Our target is a lactococcin 972 family bacteriocin from Micrococcaceae.

Here is its sequence: MSPAEGGTWNFGVTGGVHLYSDYFNQNVCHGTSTQNDWGYSSSPNMAANSWANNAQATTSFQNNRAYYRLC

And here is the minibinder we start from: NNEEEAEQNPEDPNVRGATAQAVTPENADANRAELQAVLAGASPKEKRQWKKMIKLIIRKAKKEGKPELVRIYQDFLRVVEEAEAQ

In silico complex, binder last:
């Protein structure tokens, strides 16, 4: 999906277990994070033209959220 | 109705969020296939990590009274155990 702020955002659940969020933006610093009923995880802020990658060890049964941010 | 997607970051215009789909009976087969594919390339250590996490999820599903999910994740556990035997 092409996010409104530009760049590329990929998120989901791998094999029913890992919640992930990956975000790239060529123009602006950025980051990505995940949250669910069992935890929260965040990437560092990444410079333009780099991938921000993030994954939590487990998904919950609902409320699995992925985020991207600009800095 | 609640404000969707904004609980942790309600007013930050520079944050965007979305919901990732959890395992359901309807998508269980697709998740099972993806798990098999990931395990085909996994080291023995990685397989043990996957098994540990699946066992944790089973424990939480039992605690929350979710028997369909218990059955689904028990099948995923068997997938990992079969991959370990390879």
């Amino acid at each position: 999906m092409s996010p409104a702020e530009g760049g590329t955002w990929n998120f989901g659940v791998t094999g029913g277990v890992h919640l992930y969020s990956d975000y790239f933006n060529q123009n602006v610093c950025h980051g990505t994070s995940t949250q669910n009923d069992w935890g929260y995880s965040s990437s560092p802020n990444m410079a333009a033209n780099s991938w921000a990658n993030n994954a939590q060890a487990t998904t919950s049964f609902q409320n699995n959220r992925a985020y991207y941010r600009l800095c | 109705n609640n404000e969707e997607e904004a609980e942790q970051n309600p007013e930050d215009p520079n944050v965007r969020g979305a919901t990732a789909q959890a395992v359901t009976p309807e998508n269980a087969d697709a998740n099972r296939a993806e798990l098999q594919a990931v395990l085909a390339g996994a080291s023995p250590k990685e397989k043990r990590q996957w098994k540990k996490m699946i066992k944790l999820i089973i424990r939480k599903a039992k605690k929350e009274g979710k028997p369909e999910l218990v059955r689904i994740y028990q099948d995923f556990l068997r997938v990992v155990e079969e991959a370990e035997a390879q």

Every structure here is predicted, and every verdict on binding is computed from those models rather than measured.

## Variant 1

We begin with three substitutions in the binder: p.Lys60Asp, p.Leu69Asn and p.Phe76Met. Lys60, in the second helix, lies against target Trp38 and Phe61. In the third helix, Leu69 also meets target Phe61, while Phe76 grazes target Gly15 and Gly16.

Together they are predicted to be harmful, so the starting design remains our baseline. Asp60 hydrogen-bonds to the Phe61 backbone but gives up the packing against both aromatics, and binder Ala22 and Ala61 lose Phe61 too. Poorer cover of that ring may be the cost, though we cannot blame any single substitution.

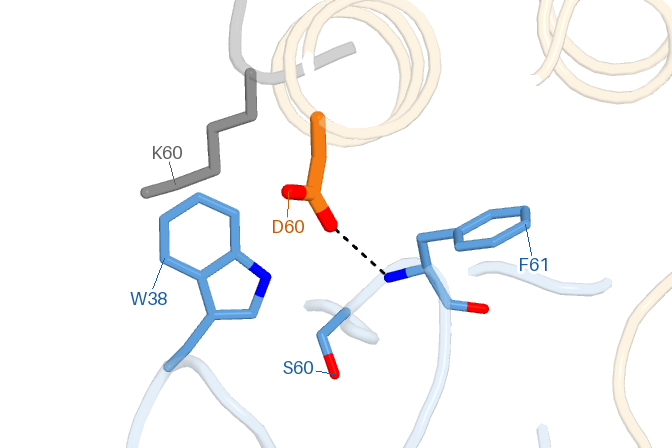
Here is p.Lys60Asp, with the old side chain in gray, the new one in orange, and target Trp38, Ser60 and Phe61 in blue. Throughout, dashed lines are the polar contacts of just the one model drawn; the text counts only contacts that most of the models share.

## Variant 2

Now to the first helix, for p.Asn31Met. The asparagine rests on target Gly15 and Gly16 and hydrogen-bonds to the Gly16 backbone.

This is predicted to be harmless, but without a gain we leave it behind. Methionine loses the hydrogen bond, keeps both glycines and reaches target Val13, so extra nonpolar contact may make up for the missing bond.

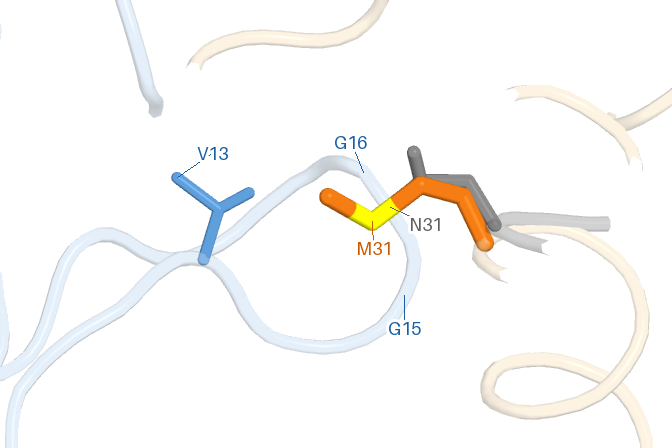
We see p.Asn31Met beside target Val13, Gly15 and Gly16.

## Variant 3

Next, p.Asn31Asp comes with p.Ile54Met and p.Leu56Ile. Asn31 has its bond to target Gly16; in the second helix, Ile54 touches target Val17 and Leu56 just brushes target Thr58.

The combination is predicted to be harmful. Met54 keeps Val17 and Ile56 has no lasting contact, while Asp31 loses the hydrogen bond and only skims target Gly15. Aspartate may suit this backbone poorly, having neither asparagine's hydrogen-bond donor nor methionine's greasy surface, but its effect is not isolated.

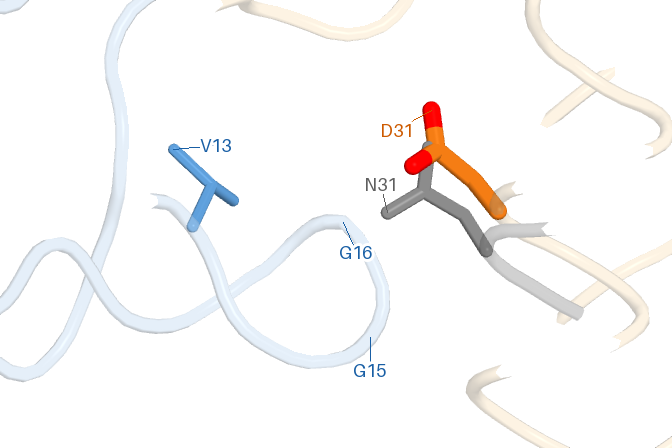
This view shows p.Asn31Asp with target Val13, Gly15 and Gly16.

## Variant 4

Consider p.Ala61Phe, in the second helix. The binder's alanine sits against target Phe61, which happens to share its number.

The larger residue is predicted to be harmful. It contacts target Ser60 instead, and binder Ile57, Lys60 and Glu64 all lose their hold on target Phe61. The likely reading is that a small side chain here leaves room for the target's ring to settle among those neighbours.

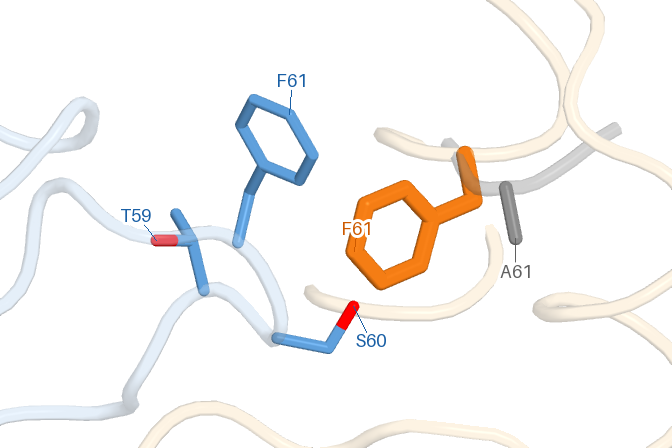
Target Thr59, Ser60 and Phe61 are drawn with the binder's p.Ala61Phe.

## Variant 5

We move to the binder's strand, which pairs with a strand of the target. The substitution is p.Val15Ile, at a valine that leans on target Tyr67.

It is predicted to be helpful, and it becomes the baseline. Isoleucine has the same partner. Both residues are beta-branched and suit a strand, and the extra carbon may fit the ring better, although the contacts show no clear difference.

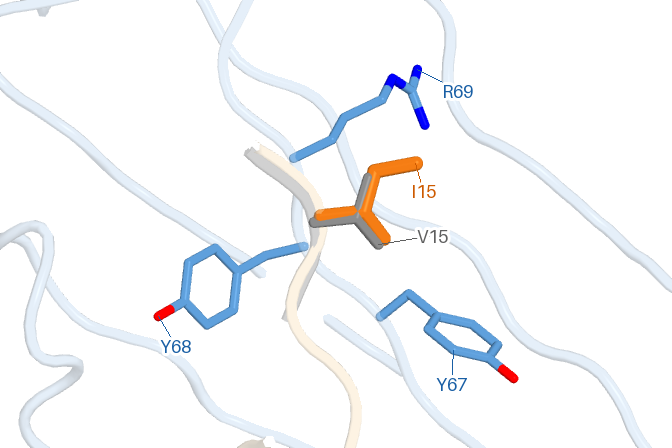
Here p.Val15Ile appears with target Tyr67, Tyr68 and Arg69.

## Variant 6

Back in the second helix, we have p.Leu56Met. In this baseline, the leucine makes no consistent contact with the target.

Methionine is predicted to be harmless, and the baseline stands. It reaches target Trp38 and Thr58, and binder Met53 picks up target His18. Apparently, added contact at this edge of the interface counts for little.

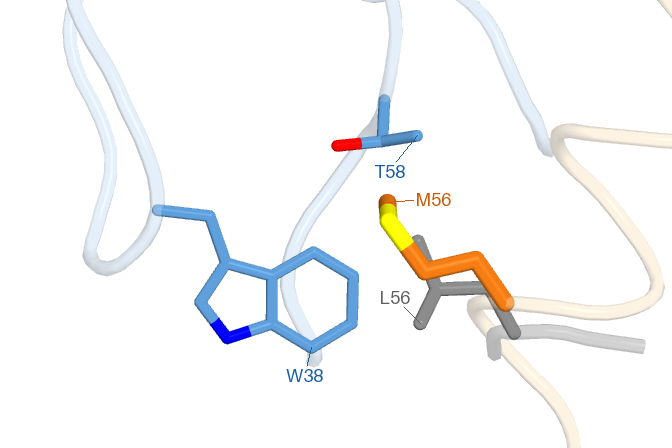
The close-up places p.Leu56Met near target Trp38 and Thr58.

## Variant 7

What about adding a methyl group to the strand, with p.Gly17Ala? The glycine makes only glancing contact with target Trp9, Arg65, Ala66 and Tyr67.

This substitution is predicted to be very harmful. Alanine settles against Tyr67, and no contact disappears elsewhere. The contacts do not explain so large a drop.

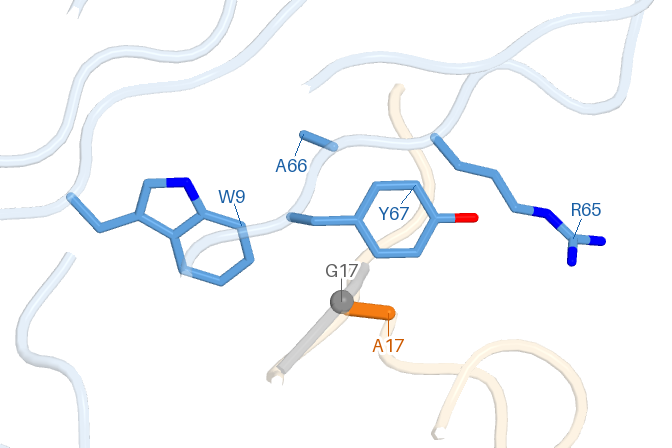
Around p.Gly17Ala we see target Trp9, Arg65, Ala66 and Tyr67.

## Variant 8

Near the binder's amino terminus comes p.Ala6Trp. This loop alanine nestles against target Trp9.

The exchange is predicted to be strongly harmful. Despite its size, the new tryptophan finds no stable contact with the target. Perhaps it cannot fit where the methyl group sits, and the loop has to move away.

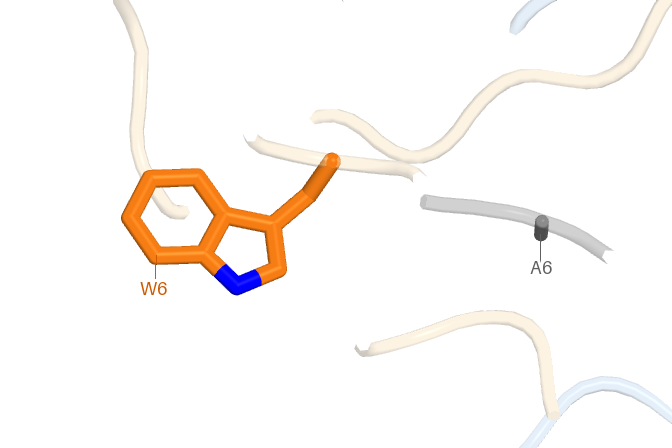
For p.Ala6Trp, the old binder is overlaid on the new pose, with no target residue near enough to draw.

## Variant 9

Here we combine p.Ala20Val, p.Asn31His and p.Lys60Arg. Ala20, just past the strand, touches target Phe11 and Gly12 and shares a backbone hydrogen bond with target Asn64. Asn31 bonds to target Gly16, and Lys60 lies across target Trp38 and Phe61.

The set is predicted to be helpful, and all three enter the baseline. Each keeps its old partners and finds more on the target. Val20 adds packing with Leu19, Asn64, Arg65 and Ala66; His31 touches Val13 and hydrogen-bonds to its backbone; Arg60 hydrogen-bonds to Thr58. Both a better-filled hollow and the new bonds could contribute, and we cannot divide the credit.

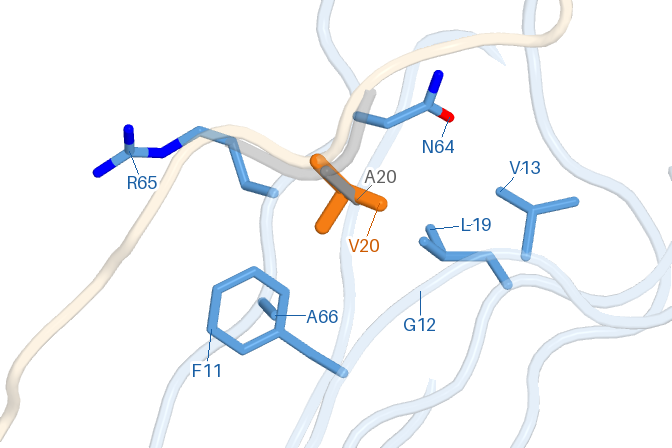
We see p.Ala20Val among target residues including Phe11, Gly12, Leu19, Asn64 and Ala66.

## Variant 10

On the strand again, take p.Ala18Lys. The alanine faces target Trp9 and Phe11, and its backbone pairs with target Ala66.

Lysine is predicted to be harmless and is not carried forward. It preserves all of that and also reaches target Met1. Its hydrocarbon stem probably stands in for alanine against the rings.

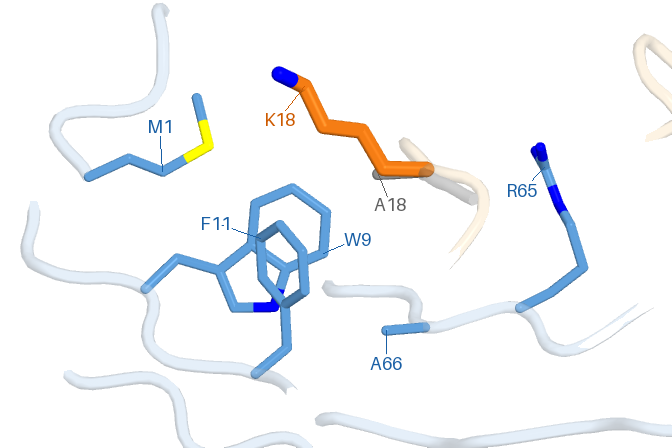
Here is p.Ala18Lys with target Met1, Trp9, Phe11, Arg65 and Ala66.

## Variant 11

With p.Ile15Val, we restore the starting residue where isoleucine now rests on target Tyr67.

The reversal is predicted to be harmless, though the baseline keeps Ile15. Valine slips off Tyr67 and makes only faint contact with target Tyr68 and Arg69. Isoleucine's earlier advantage may therefore depend on the rest of the binder, which has changed since.

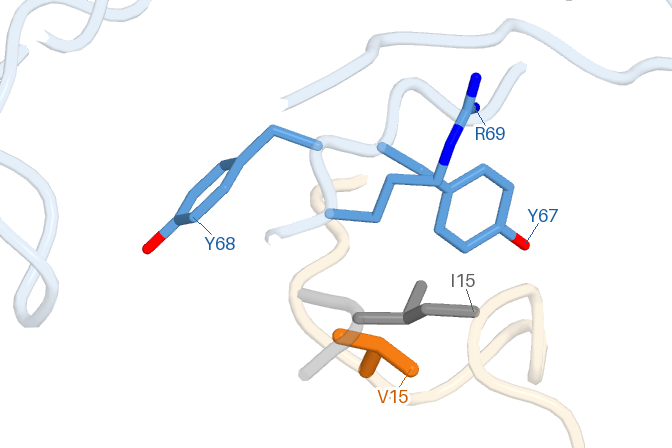
Target Tyr67, Tyr68 and Arg69 accompany p.Ile15Val.

## Variant 12

Now take p.Asn14Phe, p.Glu64Ile and p.Tyr73His together. Asn14, just before the strand, touches target Leu70 and pairs with its backbone. Glu64, in the second helix, flanks target Phe61. Tyr73, in the third, covers target Gly16 and hydrogen-bonds to its backbone.

This variant is predicted to be severely harmful. Phe14 and Ile64 retain their partners, but His73 loses the bond and hardly reaches Gly16. Binder Ile54 also lets go of target Val17, and binder Lys66 of target Phe61. Histidine's shorter reach is a reasonable suspect, although the other substitutions may share the blame.

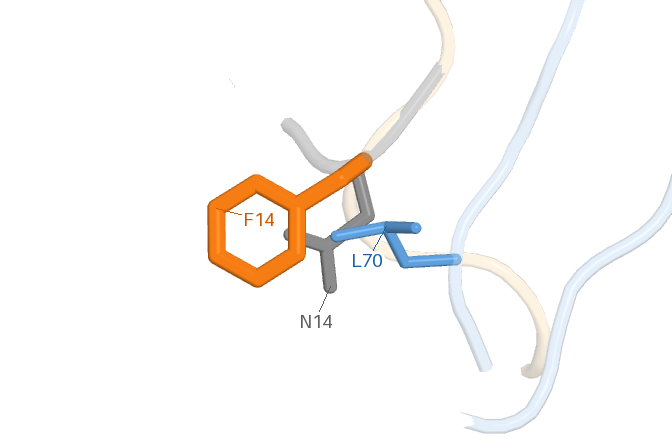
This close-up shows p.Asn14Phe and target Leu70.

## Variant 13

We return to the strand glycine for p.Gly17Trp. As before, it lightly touches target Trp9, Arg65, Ala66 and Tyr67.

Tryptophan is predicted to be harmless, and glycine stays in the baseline. The indole lies against Arg65 and Tyr67, while binder Thr19 loses its hydrogen bond to Arg65, so gain and loss may cancel. Simple lack of room is thus an unlikely explanation for alanine's result, which remains a puzzle.

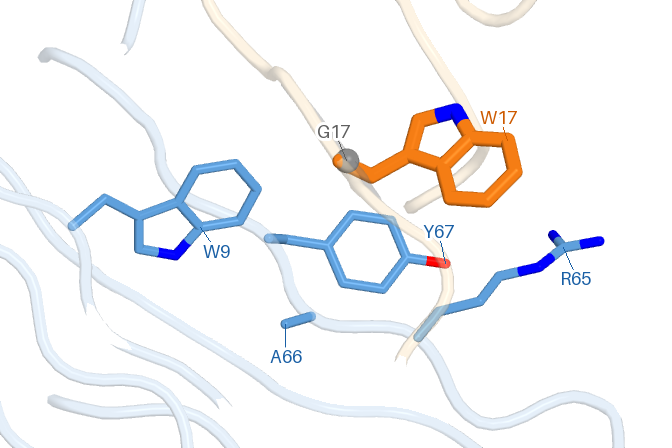
Here p.Gly17Trp is drawn with target Trp9, Arg65, Ala66 and Tyr67.

## Variant 14

In the loop after the second helix, we have p.Lys66Gln. The lysine is among the side chains surrounding target Phe61.

The swap is predicted to be harmless, leaving the baseline unchanged. Glutamine only grazes the ring, which suggests that neither this contact nor the positive charge matters much.

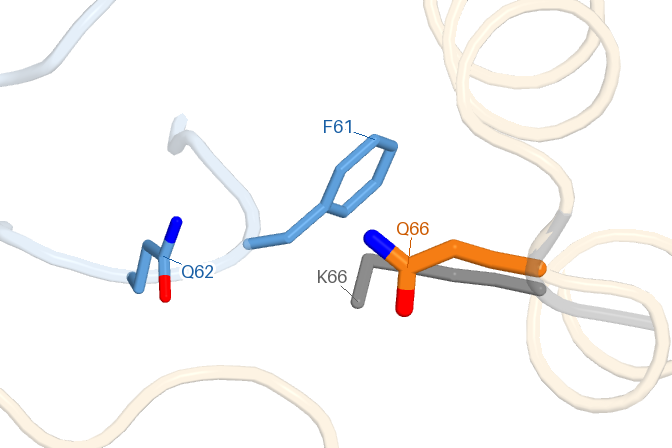
We see p.Lys66Gln next to target Phe61 and Gln62.

## Variant 15

Next is p.Arg16Trp, on the strand. The arginine lies along target Glu5 and Tyr68, forming a salt bridge with the former and a backbone hydrogen bond with the latter.

This one is predicted to be helpful and joins the baseline. Tryptophan gives up the salt bridge, keeps the other contacts and extends to target Leu70. A broad ring over tyrosine and leucine is plausibly worth more than a charge pair that must compete with water.

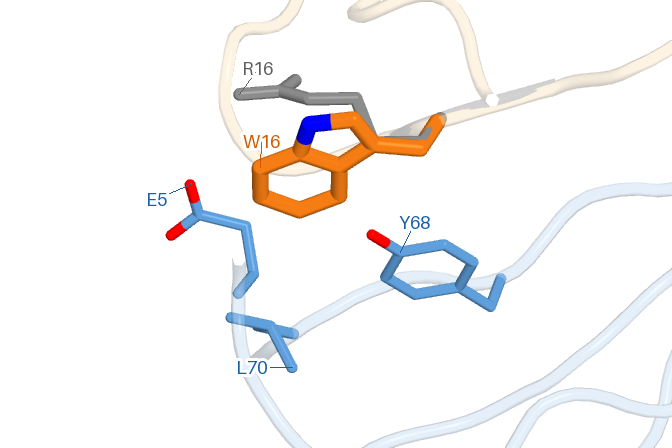
Target Glu5, Tyr68 and Leu70 appear with p.Arg16Trp.

## Variant 16

This variant brings together p.Asn14Arg, p.Ala18Gly and p.Ile57Glu. Asn14 pairs with the backbone of target Leu70, and Ala18 meets target Trp9 and Phe11. Ile57, in the second helix, sits among target Val17, Thr58 and Phe61.

The trio is predicted to be very harmful. The backbone bonds at positions 14 and 18 survive, but Gly18 loses both rings and Glu57 keeps only marginal contacts. Binder Ile54 and Tyr73 also lose packing against target Val17 and Gly16, respectively. Removing a methyl group and putting a charge into a largely nonpolar patch could both be costly; we cannot separate them here.

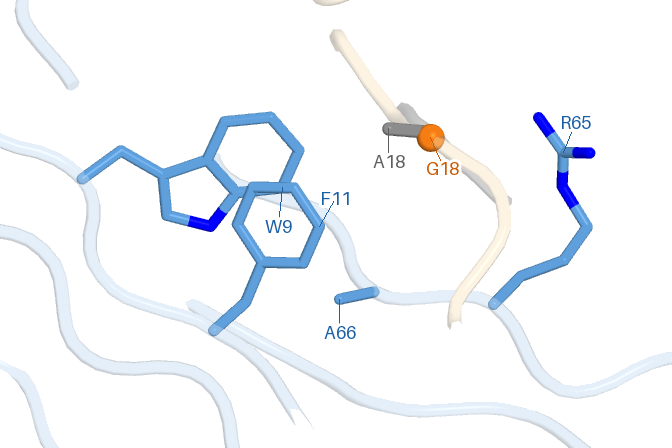
This view shows p.Ala18Gly with target Trp9, Phe11, Arg65 and Ala66.

## Variant 17

Consider p.Val20Gln. The valine is surrounded by target Phe11, Gly12, Leu19, Asn64, Arg65 and Ala66.

Glutamine is predicted to be strongly harmful. It keeps Phe11, Gly12 and the backbone bond to Asn64 and gains target Val13, but loses the remaining packing. Binder Asn2 comes away from target Phe11, and binder His31 from Val13. This hollow seems to prefer a compact, nonpolar side chain to a longer, polar one.

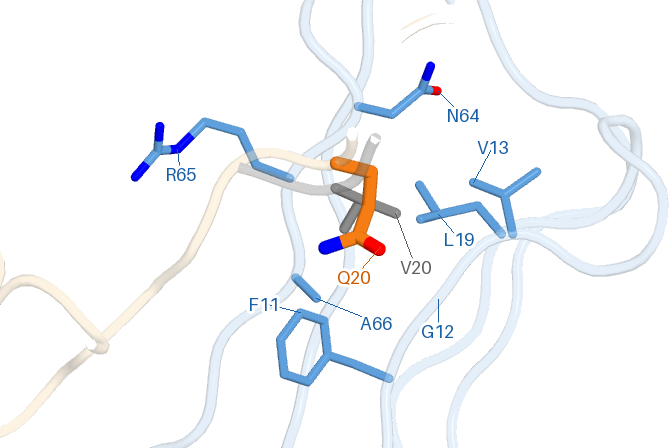
Here p.Val20Gln is shown with target residues including Phe11, Gly12, Val13, Leu19 and Asn64.

## Variant 18

At the amino-terminal loop, we have p.Asn2Ser. The asparagine touches target Phe11 and hydrogen-bonds to its backbone.

The shorter residue is predicted to be harmless, and the baseline keeps Asn2. Serine still touches Phe11 but makes no such bond, so that bond probably contributes little.

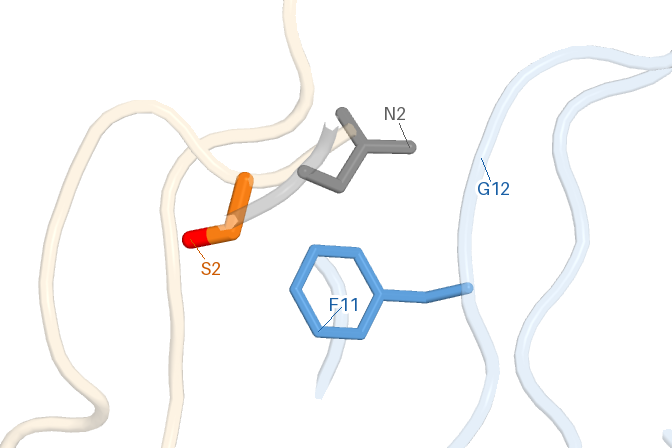
We see p.Asn2Ser beside target Phe11 and Gly12.

## What the predictions favor

Our best design is variant 15, which carries p.Val15Ile, p.Arg16Trp, p.Ala20Val, p.Asn31His and p.Lys60Arg. It is predicted to be far better than the start, and its interface is modelled with confidence.

Here is its sequence: NNEEEAEQNPEDPNIWGATVQAVTPENADAHRAELQAVLAGASPKEKRQWKKMIKLIIRRAKKEGKPELVRIYQDFLRVVEEAEAQ

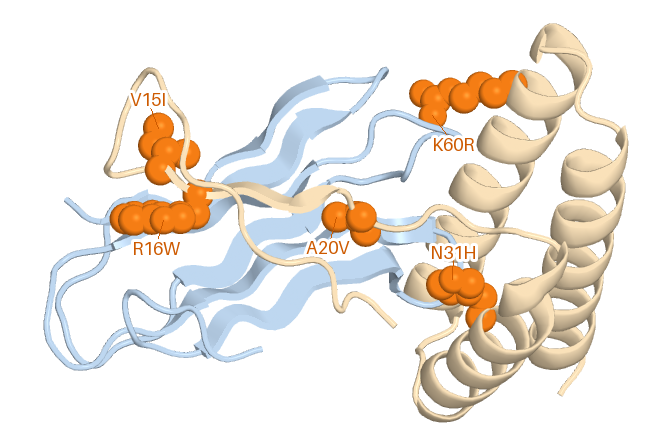
The whole complex shows the target in pale blue and the binder in pale orange, with side chains that differ from the start as orange spheres.

So what does this target want? First, the predictions favor backbone pairing from binder positions 14 to 20 along target Leu70 to Asn64, with nonpolar side chains on top. That means tryptophan at 16, compact valine at 20, isoleucine or valine at 15, and probably at least a methyl group at 18 for target Trp9 and Phe11.

Second, they favor covering the target from Val13 to Val17. Binder His31, Glu34 and Tyr73 hydrogen-bond to its backbone, while Trp50 and Ile54 supply nonpolar surface. Third, they favor a cradle for target Phe61, with hydrophobic Ile57, a long side chain such as arginine at 60, and a small residue at 61. Much of the evidence for these two regions comes from contacts and combined substitutions, so it is less certain.

The predictions argue against bulky rings at binder positions 6 and 61, glutamine at 20 and, for unclear reasons, alanine at 17. More tentatively, they disfavor acidic residues at 31, 57 and 60, and histidine in place of Tyr73.